Notes on a minibinder for a MoaD/ThiS family protein

The surface that the binder covered on its target, a MoaD/ThiS family protein from Nesterenkonia, ran from an early strand, loop and helix across neighbouring strands to the C-terminal tail. Nothing was measured: the complexes were predicted, and each outcome is a computed estimate of binding.

Target sequence: MGAVTVRLYAAAAEAAGTHQLSVELSSSPMALQQLLTELNETASVGRAPVADAGRVPSLERVCAQSSFLINGTRAPVSRGQVTIGDVVDVLPPFAGG

Starting binder, 91 residues: MDPYLRRLLRRLSARVIEVAAENGYSPEAQRRWAGLFAADFVRKARRAASVRDRAEYVRRWAYDQLQAVILLIRAGDPEEILREAERKARQ

This is the structural model for those sequences.
């Protein structure tokens, strides 16, 4: 069973209730967009402690505005791919917007 | 803003500048990165005004956000990444 490690920061960590998740890949390589869909499903199953929708935006909303690194290199959601053993960093946007 | 949070902001902004310098950003780009971080910090502190133990909450967030900024600074094409960060910071 192969997985990707997803590290979450600041607003993304608040939304997910954790700073790290392991996401099992159903196929390798997997599109980054699909990984994010599965990440959001995994966070929901985990019963994240941040259930206050009025105070903390959902992980899905945060990810839509975030930047992503795959093994330290910036990857656009439209073209990014992950493989087993990769590390993905979810870097939320600056609050100025 | 709480004097403690002002000192923390100053310290962490200096760290942003240091990391940007280490990664080849011009002095102007270094200040732009620090400006993005500072605006983010101030907004977070303001939105946290009613949080119990506000200083601790903002401090924990700030170190976490600093780590995210450092990762972006290290991630690749310096000017393109900074411009994208600035674009996303605008509404």
């Amino acid at each position: 069973m192969g997985a990707v490690t997803v590290r979450l920061y600041a607003a993304a960590a608040e939304a997910a209730g954790t700073h790290q998740l392991s996401v099992e890949l159903s196929s390798s390589p997997m599109a980054l967009q699909q990984l994010l869909t599965e990440l959001n499903e995994t966070a929901s199953v985990g019963r994240a402690p941040v259930a206050d929708a009025g105070r903390v935006p959902s992980l899905e909303r945060v990810c839509a505005q975030s930047s992503f690194l795959i093994n330290g290199t910036r990857a656009p959601v439209s073209r990014g791919q992950v493989t087993i053993g990769d590390v993905v960093d979810v870097l939320p946007p600056f609050a100025g917007g | 803003m709480d004097p403690y949070l002002r000192r923390l902001l100053r310290r962490l902004s200096a760290r942003v500048i240091e990391v940007a310098a280490e990664n080849g950003y011009s002095p102007e780009a270094q200040r732009r990165w620090a400006g993005l971080f500072a605006a983010d910090f101030v907004r977070k502190a303001r939105r946290a005004a009613s949080v119990r133990d506000r200083a601790e909450y903002v401090r924990r967030w700030a170190y976490d956000q600093l780590q995210a900024v450092i990762l972006l600074i290290r991630a690749g094409d310096p000017e393109e990444i900074l411009r994208e960060a600035e674009r996303k910071a605008r509404q």

In the starting model, the binder's third helix lay across target Tyr9, Ala10, Leu69 and Leu91, while residues from its second, third and fourth helices gathered around Phe94 in the target's tail. A script chose the swaps, all in the binder. Each variant was built on and compared with the baseline, the best design up to that point.

1. Val51Ala/Ala68Asp ranked far worse, and no confident complex was predicted. Binder Val51, in a loop, had made no steady target contact, whereas Ala68 in the third helix had packed against target Tyr9. Burying a carboxylate beside that ring is the likelier cause, although the swaps were not separated. Neither was kept.

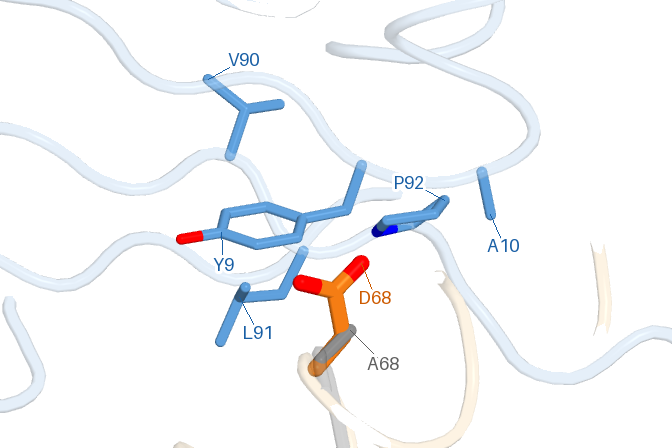
Ala68Asp, laid onto the earlier pose, near target Tyr9, Ala10 and Leu91, with the old side chain gray, the new one orange and target residues blue. The close-ups each come from a single predicted structure, whose polar contacts are dashed; only those that persist from model to model count as bonds in the text.

2. Ala89Thr ranked worse and was dropped. In the binder's fourth helix, alanine had grazed target Phe94 and Gly96, and threonine grazed Phe94 and Ala95. Binder Lys88 gained a hydrogen bond to the backbone of target Gln65. These small shifts did not explain the decline.

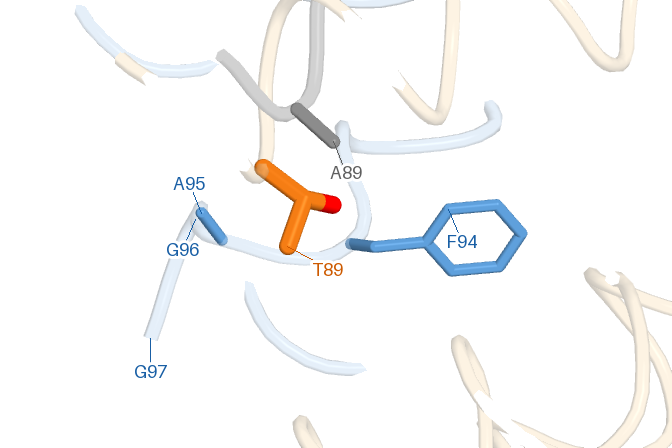
Ala89Thr beside target Phe94, Ala95 and Gly96.

3. Val69Leu left the ranking about where it was. Valine, in the binder's third helix, had packed against target Phe94, while the longer leucine found no steady contact. That contact therefore seemed dispensable in this design, but valine stayed in the baseline.

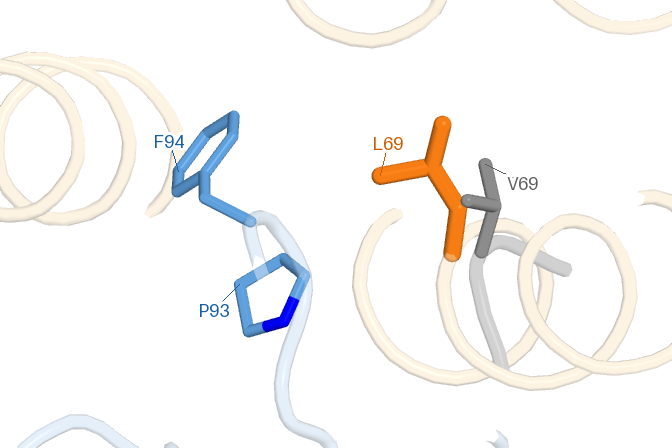
Val69Leu near target Pro93 and Phe94.

4. With Leu71Phe, the design ranked worse. Both side chains packed from the third helix against target Tyr9 and Leu91, and binder Arg43 newly reached target Gly97. The ring found no new partner and may have fitted less comfortably than leucine, which was retained.

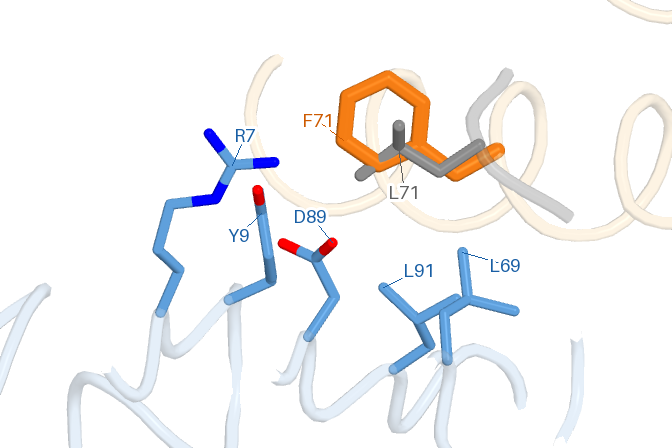
Leu71Phe among target Tyr9, Leu69, Asp89 and Leu91.

5. Ala75Leu/Arg90Gln ranked far worse and was discarded. Leucine at binder position 75, in the third helix, kept alanine's contact with target Leu69 and added Arg74. Position 90, in the fourth helix, had no steady target contact before or after, and binder Arg47 gained a hydrogen bond to the target Gly97 backbone. Crowding by leucine or the loss of an arginine that supported the fold could have been responsible, but the contacts did not say.

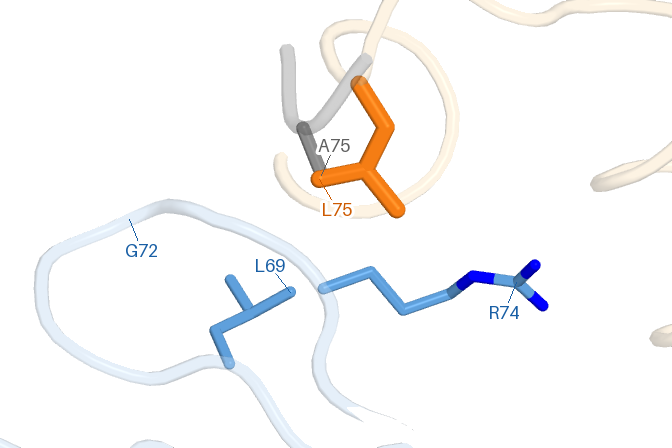
Ala75Leu beside target Leu69, Gly72 and Arg74.

6. Ala45Val/Trp61Met ranked better and became the baseline. Binder position 45, in the second helix, made no steady target contact either way. In the third helix, Met61 kept tryptophan's packing on target Ala10 and also reached Glu14. Binder Tyr57 began to pack on Glu14 too, while Asp64 lost its packing on target Tyr9. Flexible methionine may have eased the fit, or valine may have firmed up the binder's own packing; neither was tested alone.

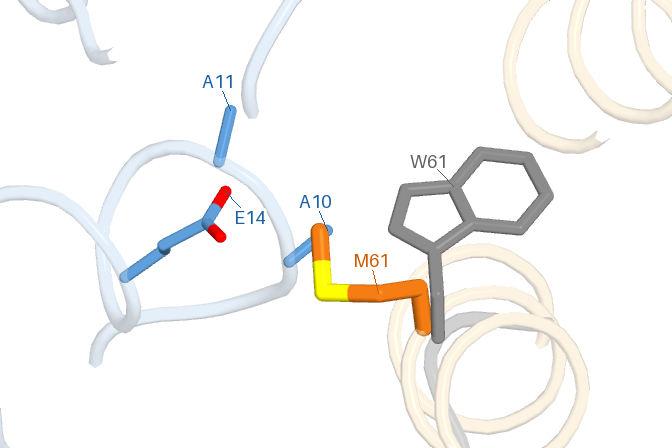
Trp61Met beside target Ala10, Ala11 and Glu14.

7. Arg43Ile/Lys88Tyr ranked worse, so the baseline stood. Isoleucine in the binder's second helix kept arginine's packing on target Ala95 and added Gly96. Binder Lys88, in the fourth helix, had hydrogen-bonded to target Ser67 and the backbone of Ser66, whereas tyrosine only brushed target Gln65, Pro93 and Phe94. The lost bonds, or a poor fit of either more hydrophobic replacement, might have contributed.

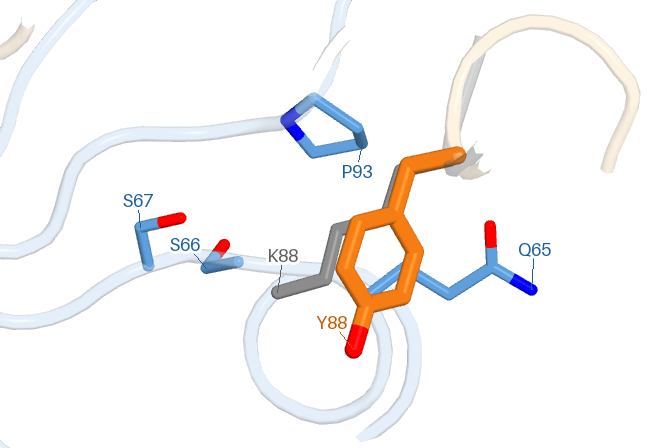
Lys88Tyr near target Gln65, Ser66, Ser67 and Pro93.

8. Arg43Asn/Lys88Asn made little difference to the ranking and was not carried forward. Binder Asn43 still packed on target Ala95, while Asn88 lost lysine's hydrogen bonds and made only glancing contact with target Gln65, Ser67, Pro93 and Phe94. Since those bonds disappeared here too, their loss alone was a poor explanation for variant 7. Small polar residues seemed better tolerated at this pair of positions than isoleucine and tyrosine.

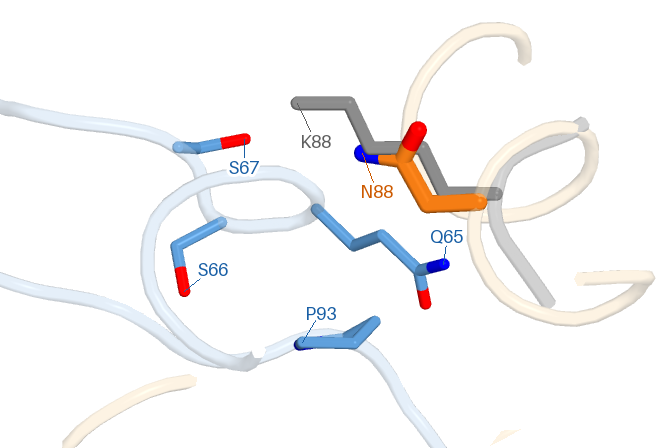
Lys88Asn near target Gln65, Ser66, Ser67 and Pro93.

9. Gln67Pro/Val69Gln ranked far worse and was set aside. Binder positions 67 and 69 still packed on target Tyr9 and Phe94, respectively. Earlier in the same helix, however, Tyr57 lost its hold on target Glu14 and Met61 left target Ala10. Binder Arg43 and Gln65 gained contacts with the target's tail. Proline lacks a backbone amide hydrogen and may have distorted the third helix, though a polar residue beside Phe94 could also have hurt.

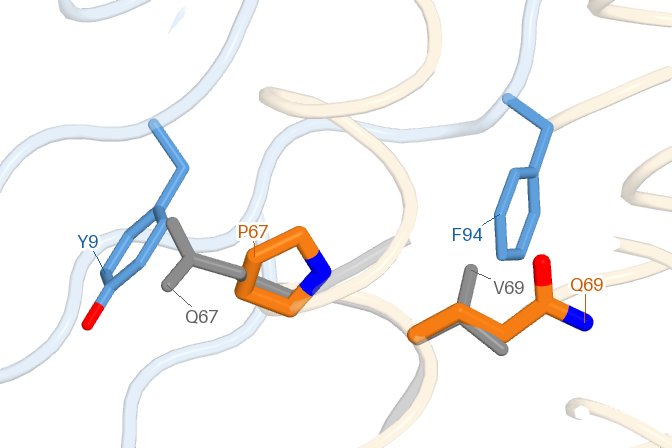
Gln67Pro/Val69Gln against target Tyr9 and Phe94.

10. The pair Gln65Asp/Gln91Glu ranked worse and was dropped. Binder Gln65, in the third helix, had lightly touched target Ala10, Pro92, Pro93 and Phe94, and the shorter aspartate grazed only Ala10. At the binder's C-terminus, Glu91 lost glutamine's faint contact with target Gln65. Both swaps added negative charge, which seemed especially ill suited to the nonpolar surroundings of binder position 65.

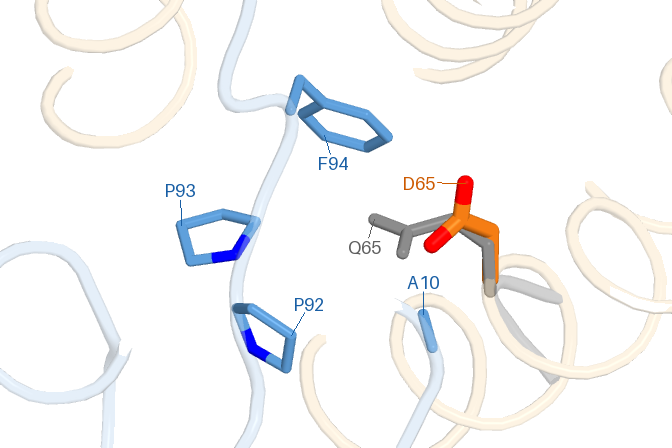
Gln65Asp near target Ala10, Pro92, Pro93 and Phe94.

11. Gln65Leu/Ala85Ile ranked far worse, leaving the baseline unchanged. Binder Leu65 now packed on target Phe94, and Ile85 in the fourth helix kept alanine's contact with that ring. Elsewhere, binder Ala68 came off target Tyr9, Ala75 came off target Leu69, and Lys88 lost its hydrogen bond to target Ser67. Extra hydrophobic bulk around Phe94 may have levered the binder away from the strands.

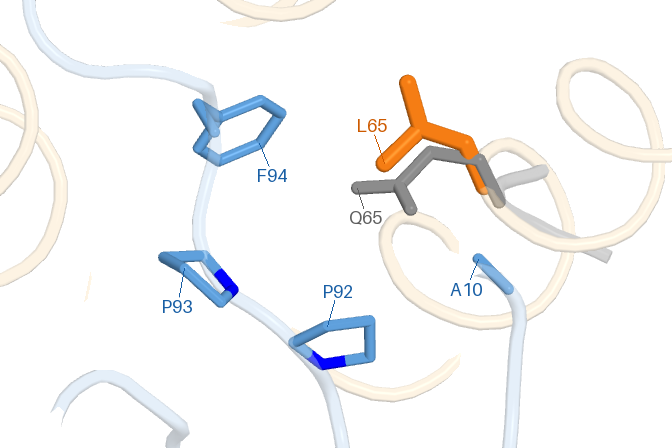
Gln65Leu near target Ala10, Pro92, Pro93 and Phe94.

12. Trp33Met ranked better and was carried forward. Like tryptophan, methionine packed from the binder's second helix onto target Phe94, and binder Asp64 regained its packing on target Tyr9. As the only swap, it could be credited with the predicted gain. A slimmer, flexible side chain probably accommodated the phenyl ring more easily while keeping its surroundings nonpolar.

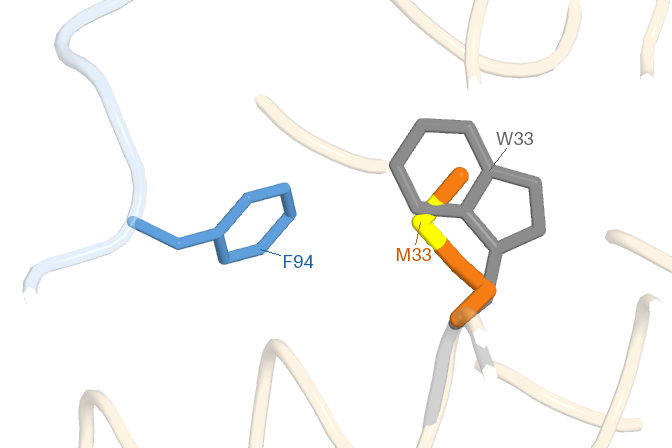
Trp33Met against target Phe94.

13. Gln65Glu/Ala89Gln ranked far worse and was not kept. Binder Glu65 retained glutamine's packing on target Ala10 and added Pro93, but Gln89 only skimmed target Phe94, on which alanine had packed in this baseline. Binder Asp40 and Arg43 lost their hydrogen bonds to the backbones of target Ala95 and Gly96, respectively, and Arg43 stopped packing on Ala95. Either the new charge or the longer side chain at 89 could have unsettled the tail.

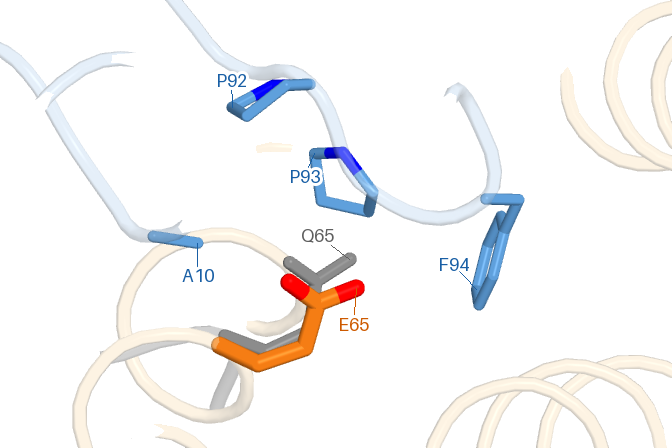
Gln65Glu near target Ala10, Pro92, Pro93 and Phe94.

14. Met61Trp/Asp64Ser ranked better, giving a new baseline. The restored binder Trp61 packed on target Ala10 without methionine's contact to Glu14. One helical turn along, Ser64 kept aspartate's packing on Ala10 and its hydrogen bond to that residue's backbone, but gave up target Tyr9 and a hydrogen bond to target His19. Binder Lys44 formed a salt bridge with target Glu14, and binder Gln65 and Ala68 settled onto target Pro93. Binder Arg43 lost its Ala95 packing and Gly96 hydrogen bond, and Lys88 left target Gln65. A small, neutral hydroxyl may have bonded to the backbone with a lower burial cost than aspartate, but the swaps were not isolated.

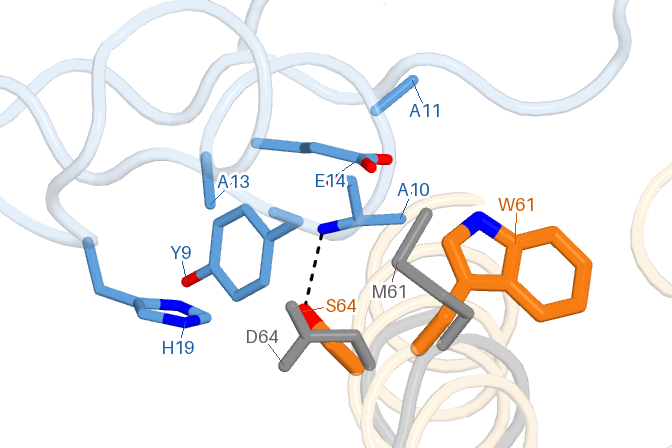
Met61Trp/Asp64Ser near target Tyr9, Ala10, Glu14 and His19.

15. With Leu71Met/Leu72Gln, the design ranked far worse, and both leucines stayed. Binder Met71 kept the contacts with target Tyr9, Asp89 and Leu91 and added Leu69, while Gln72 still packed on Leu91. Binder Gln65, Ala68 and Val69 all lost target Pro93, despite new contacts from Asp40, Ile81 and Lys88 elsewhere. An amide against hydrophobic Leu91 was a plausible culprit, though methionine may also have shifted the helix.

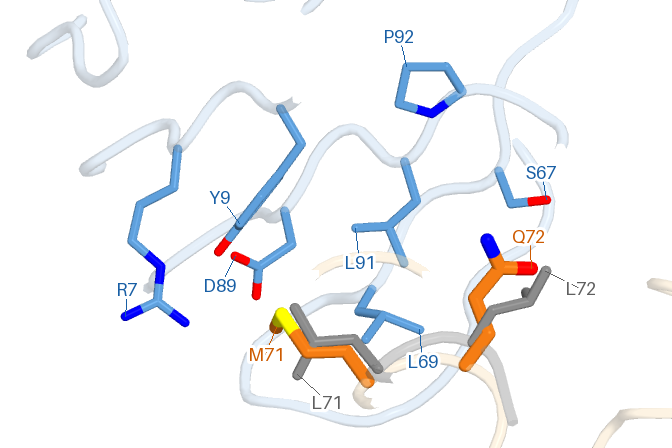
Leu71Met/Leu72Gln near target Tyr9, Leu69, Asp89 and Leu91.

16. Ser64Trp/Gln67Leu ranked far worse, yielded no confident model of the complex and was discarded. Binder Ser64 had sat against target Ala10, bonded to its backbone, and Gln67 had packed on target Tyr9. Tryptophan probably could not fit that close approach or reproduce the hydrogen bond. Leucine's share of the effect remained unknown.

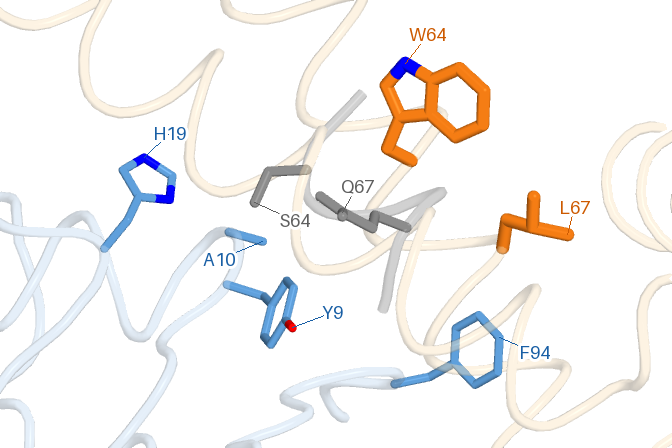
Ser64Trp/Gln67Leu, laid onto the earlier pose, near target Tyr9, Ala10 and His19.

17. Val69Leu/Ile81Ala ranked worse and was dropped. Binder Leu69 kept valine's contact with target Phe94 but lost Pro93, and Ala81 in the fourth helix packed on target Arg74 as isoleucine had. Binder Met33 and Leu36 came off Phe94, and Tyr57 stopped packing on target Glu14, while binder Gln65 gained Phe94 and Lys88 gained target Gln65. Val69Leu alone had been neutral, which cast suspicion on trimming Ile81, but the baseline had changed since then.

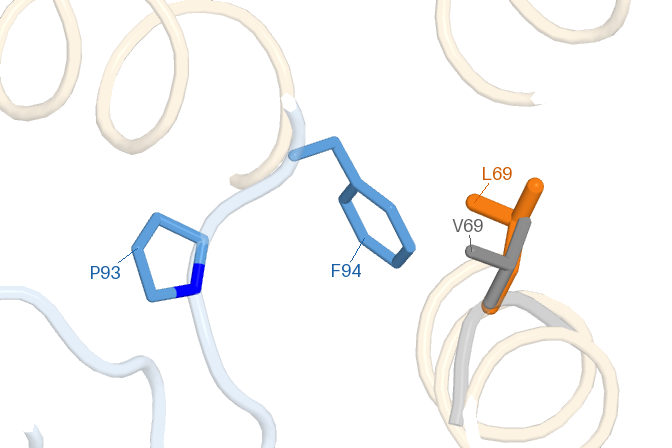
Val69Leu near target Pro93 and Phe94.

Variant 14 was the best design overall. It ranked far better than the start, with a confidently predicted interface, and differed from it by Trp33Met/Ala45Val/Asp64Ser.

Final binder: MDPYLRRLLRRLSARVIEVAAENGYSPEAQRRMAGLFAADFVRKVRRAASVRDRAEYVRRWAYSQLQAVILLIRAGDPEEILREAERKARQ

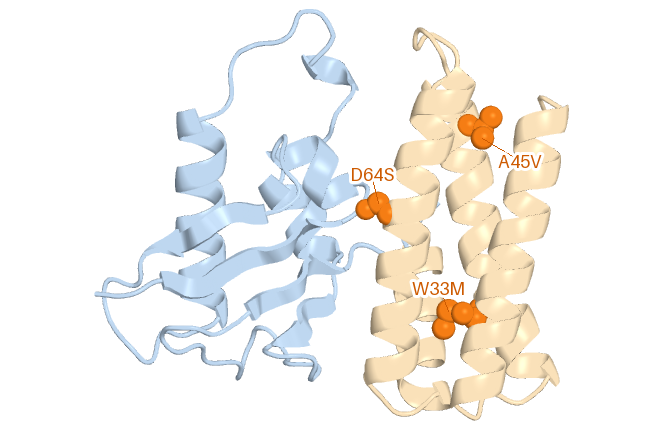
The whole final complex, with the target pale blue, the binder pale orange and the side chains that differ from the start as orange spheres.

For this target, the predictions favored a snug nonpolar pocket around its Phe94, lined by binder Met33, Leu36, Val69 and Ala85, with methionine preferred over tryptophan at 33. They also favored an unbroken third helix, with small Ala68 against target Tyr9, Leu91 and Pro93, leucines at 71 and 72 on target Leu91, and small Ala75 by target Leu69 and Arg74. Target Ala10 was met by nonpolar Trp61, neutral Gln65 and a compact, hydrogen-bonding Ser64. At the edges, binder Lys44 and Tyr57 engaged target Glu14, and Asp40 and Arg43 bonded to the target Ala95 backbone. Binder positions 43 and 88 together tolerated asparagine.

The predictions disfavored phenylalanine at binder position 71 and threonine at 89. With less certainty, because the swaps came in pairs, they argued against acidic residues at 65 or 68, proline at 67, glutamine at 69 or 72, extra bulk at 64, 75 or 85, and trimming Ile81.